# Exploring a minibinder for GrpE

The target is GrpE from Gammaproteobacteria, the nucleotide exchange factor of the chaperone DnaK. The site is a mostly helical surface combining hydrophobic side chains with polar and charged ones.

Target sequence: MNEETEIKDVEMEQTEENKAPVVDADEVENVEELDAGNSIDKQQDEEVTKLKEEIVRLHAEMDNIRKRNAREFDNLRKFALDKFAKSLIPVADSLDKALEVSQKDDCQVTAEQMIEGTQMTQKVFLKVLKDNGVEVINPVNEKFNPEFHEAMTQVPNPDLKPNTIVDVFQKGYILNGRLVRPAMVVVSK

Starting binder, 64 residues with two helices: SDEAIKELEEIIKKLEERAEKLEKWAERVGKKDKKLHSAIKGYLSLYRALISILRAILEEMKKQ

Backbone model:
Amino acid sequence: MNEETEIKDVEMEQTEENKAPVVDADEVENVEELDAGNSIDKQQDEEVTKLKEEIVRLHAEMDNIRKRNAREFDNLRKFALDKFAKSLIPVADSLDKALEVSQKDDCQVTAEQMIEGTQMTQKVFLKVLKDNGVEVINPVNEKFNPEFHEAMTQVPNPDLKPNTIVDVFQKGYILNGRLVRPAMVVVSK
Amino acid sequence: SDEAIKELEEIIKKLEERAEKLEKWAERVGKKDKKLHSAIKGYLSLYRALISILRAILEEMKKQ
């Protein structure tokens, strides 16, 4: 809802005051109408003053509403962010638990077991990110874009056009349009 | 709230400490076991991705 629309009603103020002076030409010919003319001018001046005071009051009220709405929006945004952070805690717990188990037993955690555990946790992590509006930057075979990518090195690749991403060393992420980290890539020459 | 921010900061700090331990483990494994070294680096990459996202959330929570 756009509350700024209410401010424009103030523009009509000047038009309405023109009606009062017409109280009447048929009384103009004597001193009493000259006095009545002064009384009407004074009455109009008082009305203009009251309307100006009302305009100031309405502007202050609108400013208070805008400040309150901004605060409420900020609180809702922070609440949603806190909920998102809390949804990632189980991912952190899973990572800590898997690491604790592999170090505790000294029972020869194999690379294959570690890779499988990592892949399972990564699937959960990426789902939580997707559900909360995080974009993943994994730009294999795309054109290098320094806005979202960071080149680790360049390699010759005759099968690809220059500045084409050959491999992604680390994925990048975007949260709410803001770059969290760039994808770290290998580009072709 | 300020309490949620402090809690998240503590979680991030703990995750960063564990990421450093993983880094040192990868260095110790080094060239002795290339497959395990690569697996540890993959696991570390996930830790750092999680930390990056949590830090981004924290910065958004601190904005006015």

Every structure and effect here is predicted, and none rests on measurement. Each step mutates the working design, meaning the best so far. Target residues are introduced with "GrpE"; all others belong to the binder.

## Step 1: Leu46Ile

Q: Up, down or flat: how does Leu46Ile affect predicted binding?

A: Down, sharply. Leu46, on the second helix, nestles among GrpE Leu95, Thr121, Gln122 and Phe125. With isoleucine, no reliable complex emerges, perhaps because branching near the backbone fits this spot poorly.

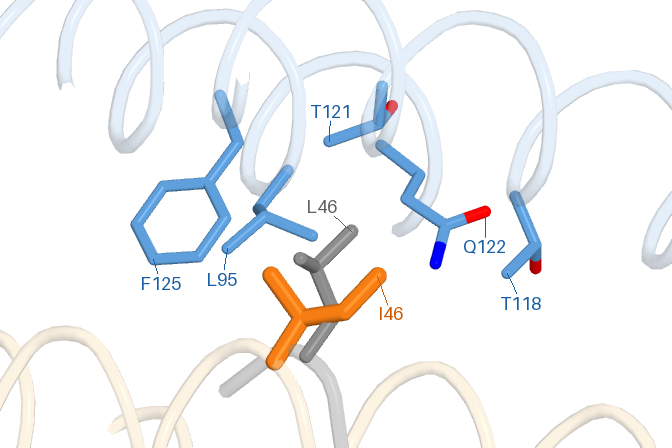
Leu46Ile near GrpE Leu95 and Phe125, with the old side chain gray, the new one orange and target residues blue. Dashes in these pictures mark polar contacts in a single prediction; the discussion ignores those that don't recur across predictions.

## Step 2: Ala49Glu

Q: Can Ala49Glu be regarded as beneficial for engaging GrpE?

A: No, it is predicted to be very detrimental. Ala49 touches GrpE Phe125 and Tyr173. Glutamate keeps only the former, and Glu60 loses its salt bridge to GrpE Arg178. A charge probably suits this aromatic patch badly.

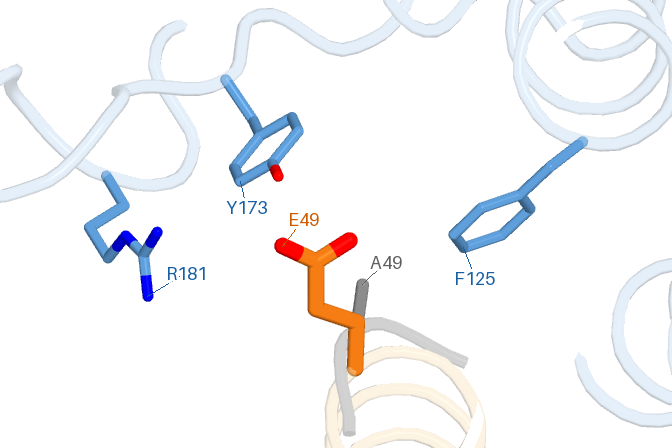
Ala49Glu beside GrpE Phe125, Tyr173 and Arg181.

## Step 3: Leu36Ile

Q: Would Leu36Ile count as affinity-maturing?

A: Yes, predicted affinity improves, and the mutation is kept. Leucine rests against GrpE Ala111, which isoleucine only grazes. Further along the second helix, Leu46 gains GrpE Thr118 and Tyr47 gains GrpE Leu99, but other contacts vanish, leaving no clear explanation.

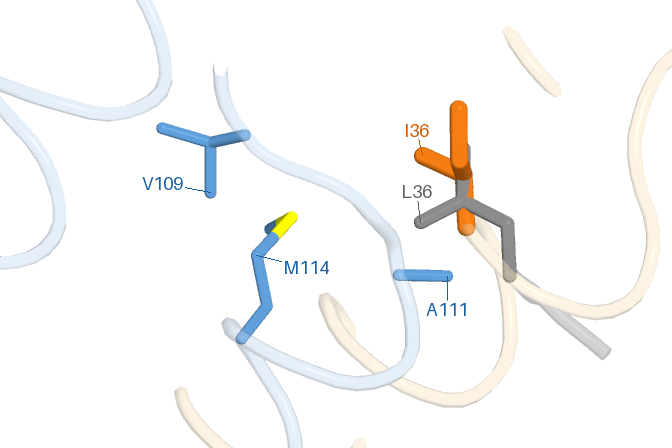
Leu36Ile beside GrpE Val109, Ala111 and Met114.

## Step 4: Leu46Phe/Ala49Val/Glu60Leu

Q: Is Leu46Phe/Ala49Val/Glu60Leu likely to gain or lose affinity?

A: Likely to lose a great deal, with no convincing placement on GrpE. Positions 46 and 49 grow bulkier, while leucine cannot reproduce the salt bridge from Glu60 to GrpE Arg178. Crowding, lost charge or both could be responsible.

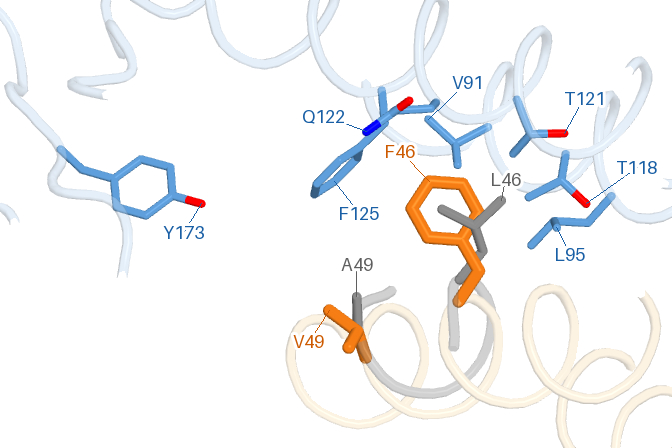
Leu46Phe/Ala49Val near GrpE Leu95, Phe125 and Tyr173.

## Step 5: Leu50Glu

Q: Would the Leu50Glu variant outcompete the working design?

A: No, it is predicted to lose badly. Leu50 lies against GrpE Leu88, Ala92 and Phe125, and the variant has no dependable bound arrangement. Burying a carboxylate among these nonpolar groups would probably strip away its water without compensation.

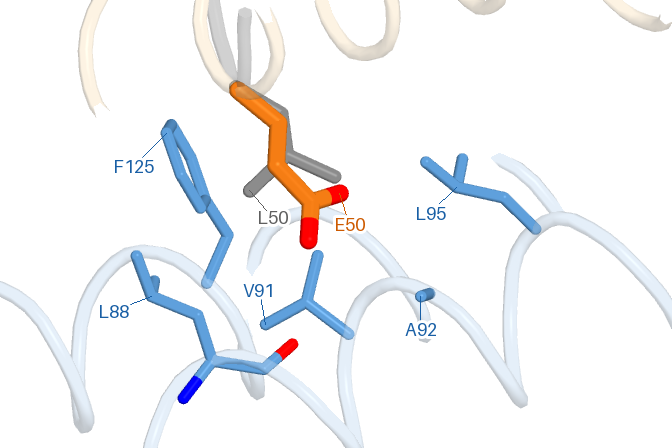
Leu50Glu among GrpE Leu88, Ala92 and Phe125.

## Step 6: Leu54Ile

Q: If Leu54Ile were the only difference, would binding stay the same?

A: No, predicted binding falls steeply. Leu54 meets GrpE Ala85 and Leu88, whereas the variant cannot be placed with confidence. Both side chains are hydrophobic and equal in size, so shape or leucine's greater helix preference may matter.

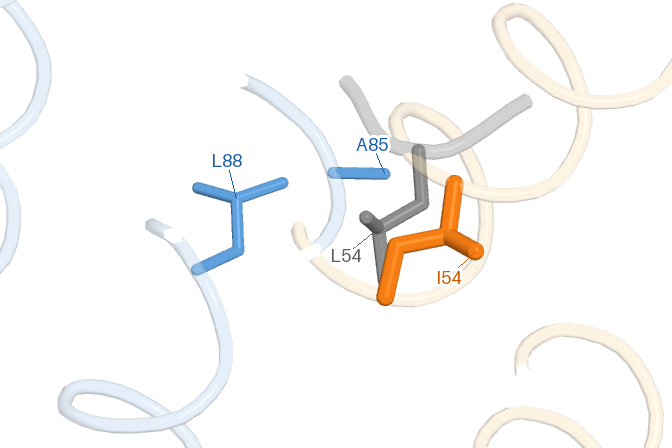
Leu54Ile beside GrpE Ala85 and Leu88.

## Step 7: Leu46Arg

Q: Does Leu46Arg send predicted binding up, down or nowhere?

A: Far down. Leucine's packing against GrpE Leu95, Thr118, Thr121 and Gln122 gives way to an uncertain complex. Arginine is long and charged, but the isoleucine result suggests that this position needs leucine's shape as well as its hydrophobicity.

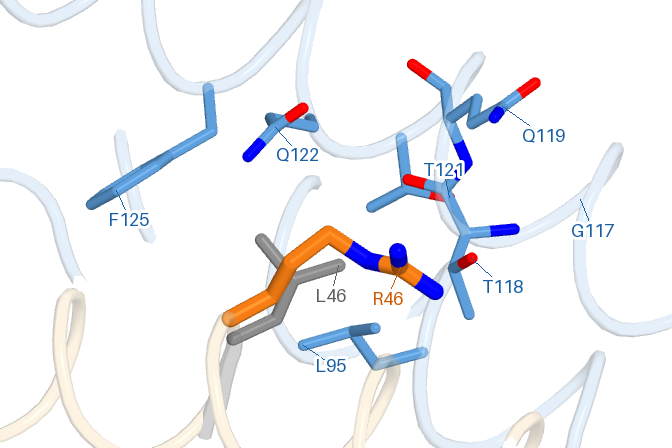
Leu46Arg, laid onto the earlier design's pose, near GrpE Leu95, Thr118 and Gln122.

## Step 8: Ser52Ala

Q: Is Ser52Ala beneficial for engaging the target?

A: Yes, a benefit is predicted, and it joins the working design. Either residue merely brushes GrpE Val180 and Arg181. Elsewhere, Tyr47 gains a hydrogen bond to the backbone of GrpE Asp96, and Ile53 reaches GrpE Phe125. Alanine may help indirectly by steadying the second helix.

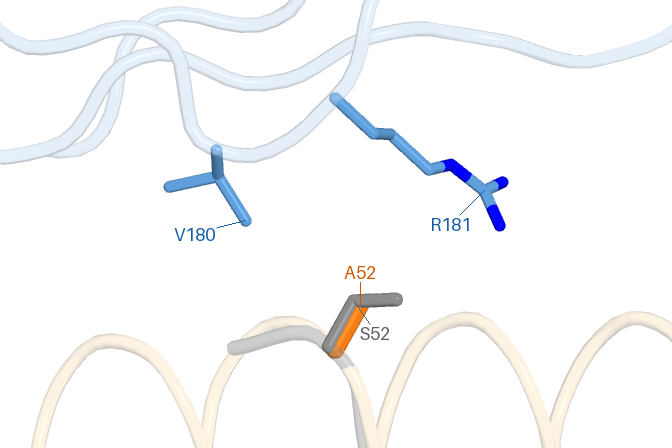
Ser52Ala beside GrpE Val180 and Arg181.

## Step 9: Ile40Leu/Tyr43Leu/Leu50Ala

Q: Would Ile40Leu/Tyr43Leu/Leu50Ala mature affinity?

A: No, it severely erodes predicted affinity, and no trustworthy complex results. Beforehand, Ile40 hardly reaches GrpE Met114, while Tyr43 covers GrpE Leu95, Ala98, Met114 and Thr118. Shrinking both Tyr43 and Leu50 plausibly removes too much packing, though the individual effects cannot be separated.

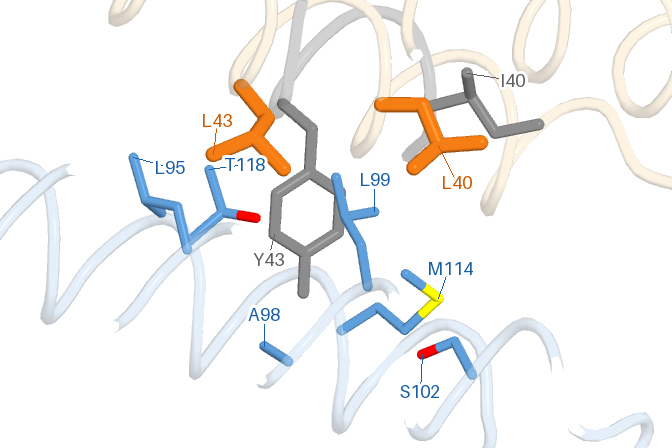
Ile40Leu/Tyr43Leu near GrpE Leu95, Met114 and Thr118.

## Step 10: Ile11Trp/Arg18Asn/Tyr43Asn

Q: Should we expect Ile11Trp/Arg18Asn/Tyr43Asn to gain or lose affinity?

A: A gain is expected, and all three mutations carry forward. On the first helix, Ile11 touches GrpE Ile89, while the broader tryptophan also spans GrpE Ala85, Leu88 and Ala92. Asn18 replaces arginine's salt bridge to GrpE Asp96 with a hydrogen bond and leans on GrpE Leu99.

On the second helix, Asn43 trades tyrosine's packing for a hydrogen bond to GrpE Thr118. Wider hydrophobic coverage at one spot and short polar links at the others may all contribute, but no single mutation can take the credit.

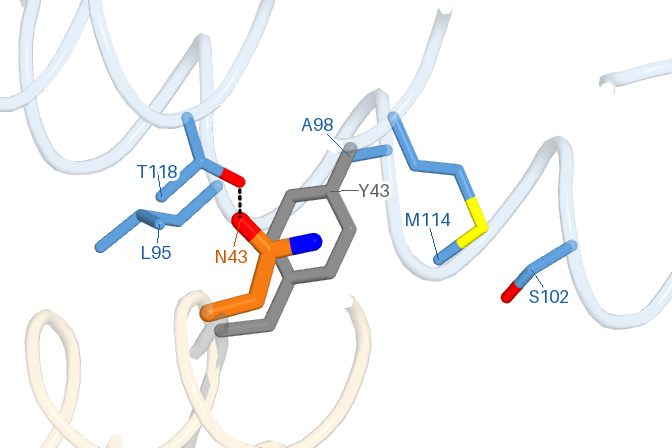
Tyr43Asn near GrpE Leu95, Met114 and Thr118.

## Step 11: Lys35Ile/Ile57Tyr/Glu60Ile

Q: Could Lys35Ile/Ile57Tyr/Glu60Ile outcompete the working design?

A: No, it is expected to trail far behind, with its placement unresolved. Lys35 has little contact to lose, but Ile57 fits against GrpE Leu81, Phe84 and Ala85, where tyrosine may be too large. The Glu60 salt bridge is also removed, so the cause is ambiguous.

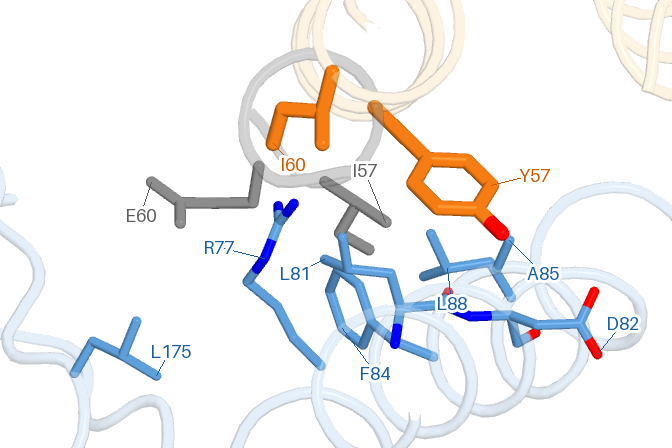
Ile57Tyr/Glu60Ile near GrpE Arg77, Leu81 and Phe84.

## Step 12: Ile36Leu

Q: With Ile36Leu as the sole difference, would binding remain the same?

A: Yes, it is predicted to be about the same, so Ile36 stays. Both residues now contact GrpE Ala111, with gains and losses elsewhere. Isoleucine's earlier advantage seems to depend on the surrounding sequence.

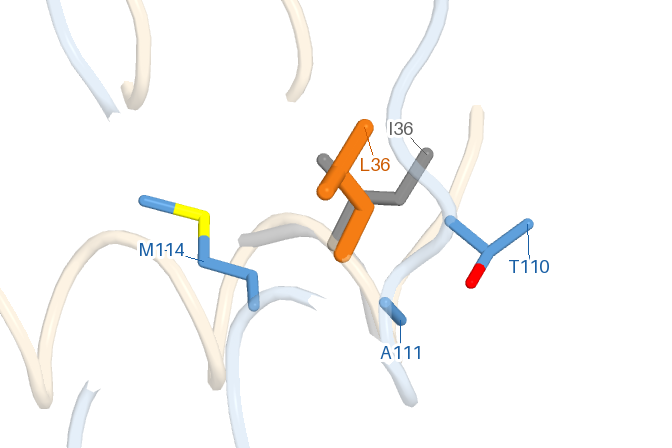
Ile36Leu beside GrpE Thr110, Ala111 and Met114.

## Step 13: Leu54Ala/Ala56Gly/Glu59Pro

Q: Up, down or flat: where does Leu54Ala/Ala56Gly/Glu59Pro take predicted binding?

A: Down. Position 54 lets go of GrpE Ala85 and Leu88, and position 56 of GrpE Val180. Position 59 makes no lasting contact either way. Besides the lost packing, glycine and proline may weaken the helix.

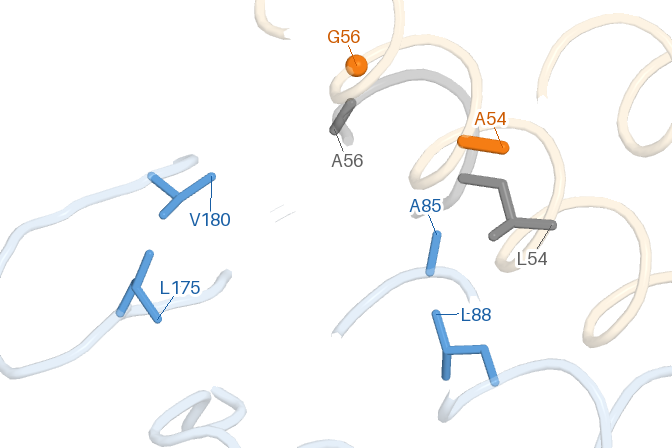
Leu54Ala/Ala56Gly near GrpE Ala85, Leu88 and Val180.

## Step 14: Asn18Phe

Q: Does Asn18Phe benefit engagement of GrpE?

A: No, it is strongly detrimental in the prediction, which finds no credible bound structure. Phenylalanine cannot keep asparagine's hydrogen bond to GrpE Asp96. Since arginine also pairs with that aspartate, a polar partner seems preferred here.

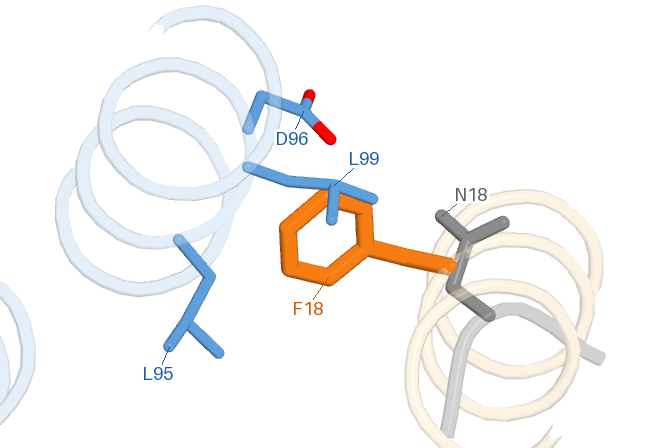
Asn18Phe beside GrpE Leu95, Asp96 and Leu99.

## Step 15: Ala39Ser

Q: Is Ala39Ser an affinity-maturing mutation?

A: No, predicted affinity stays roughly flat, and Ala39 remains. Serine preserves alanine's contact with GrpE Met114, adds GrpE Ile115, and hydrogen-bonds to GrpE Thr118 and the GrpE Met114 backbone. Those bonds may only repay the cost of taking a hydroxyl out of water.

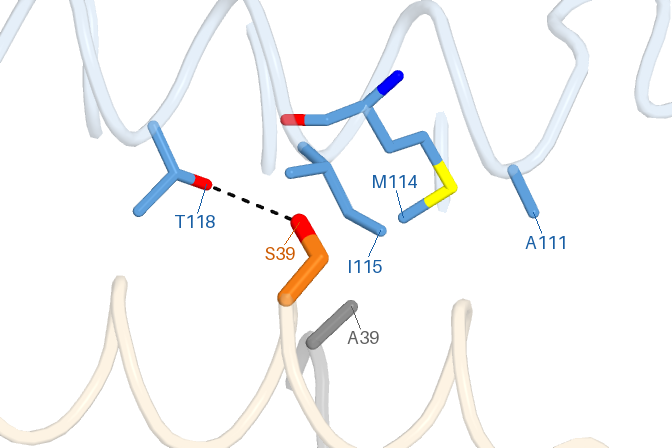
Ala39Ser beside GrpE Met114, Ile115 and Thr118.

## Step 16: Ala39Leu

Q: Is the Ala39Leu variant likely to gain or lose affinity?

A: A large loss is predicted. Leucine extends beyond GrpE Met114 to GrpE Ala111 and Ile115, yet Leu46 loses GrpE Thr118, as it does with serine, and Ala49 loses GrpE Tyr173. The extra bulk may shift the helix, so more local contact need not help.

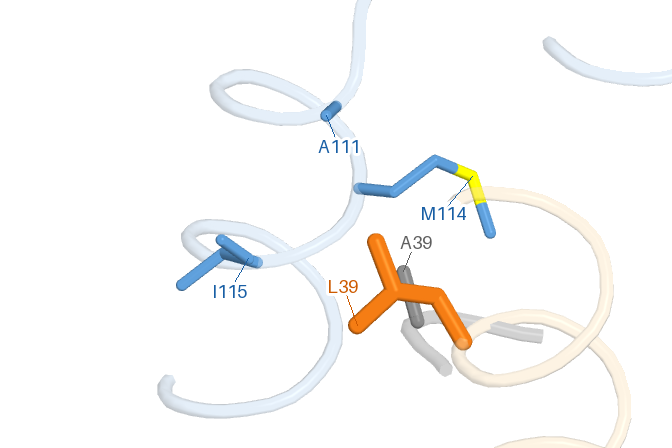
Ala39Leu beside GrpE Ala111, Met114 and Ile115.

## What GrpE wants from a binder

The best design carries Ile11Trp/Arg18Asn/Leu36Ile/Tyr43Asn/Ser52Ala. It is predicted to bind far better than the start, through a confidently modelled interface.

Final sequence: SDEAIKELEEWIKKLEENAEKLEKWAERVGKKDKKIHSAIKGNLSLYRALIAILRAILEEMKKQ

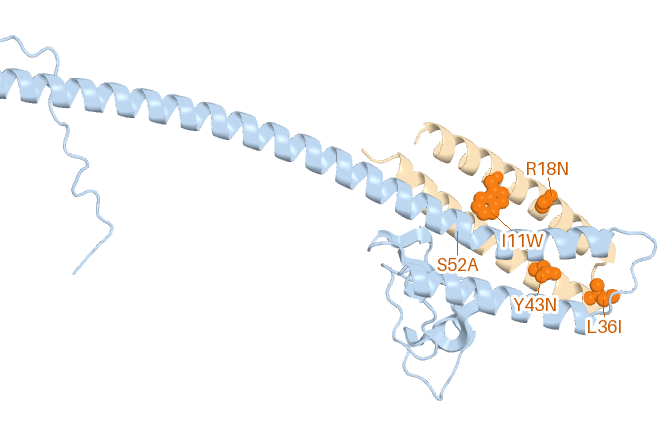
The final complex, with GrpE pale blue, the binder pale orange and side chains that differ from the start as orange spheres.

The predictions favor a precisely shaped hydrophobic face on the second helix, with leucines at 46, 50 and 54 alongside Ile53 and Ile57. Small residues suit its margins: alanine or serine at 39, and alanine at 49 and 52. Position 36 accepts isoleucine or leucine in the final sequence.

They also favor, as a group, a broad aromatic at 11 and hydrogen-bonding side chains at 18 and 43, facing GrpE Asp96 and Thr118. Tyr47 and Glu60 supply further polar links, though neither is tested alone.

The changes they disfavor are charge at 46, 49 or 50, isoleucine at 46 or 54, bulky hydrophobic residues at 18 or 39, and trimmed packing combined with helix-breaking residues near the end of the second helix.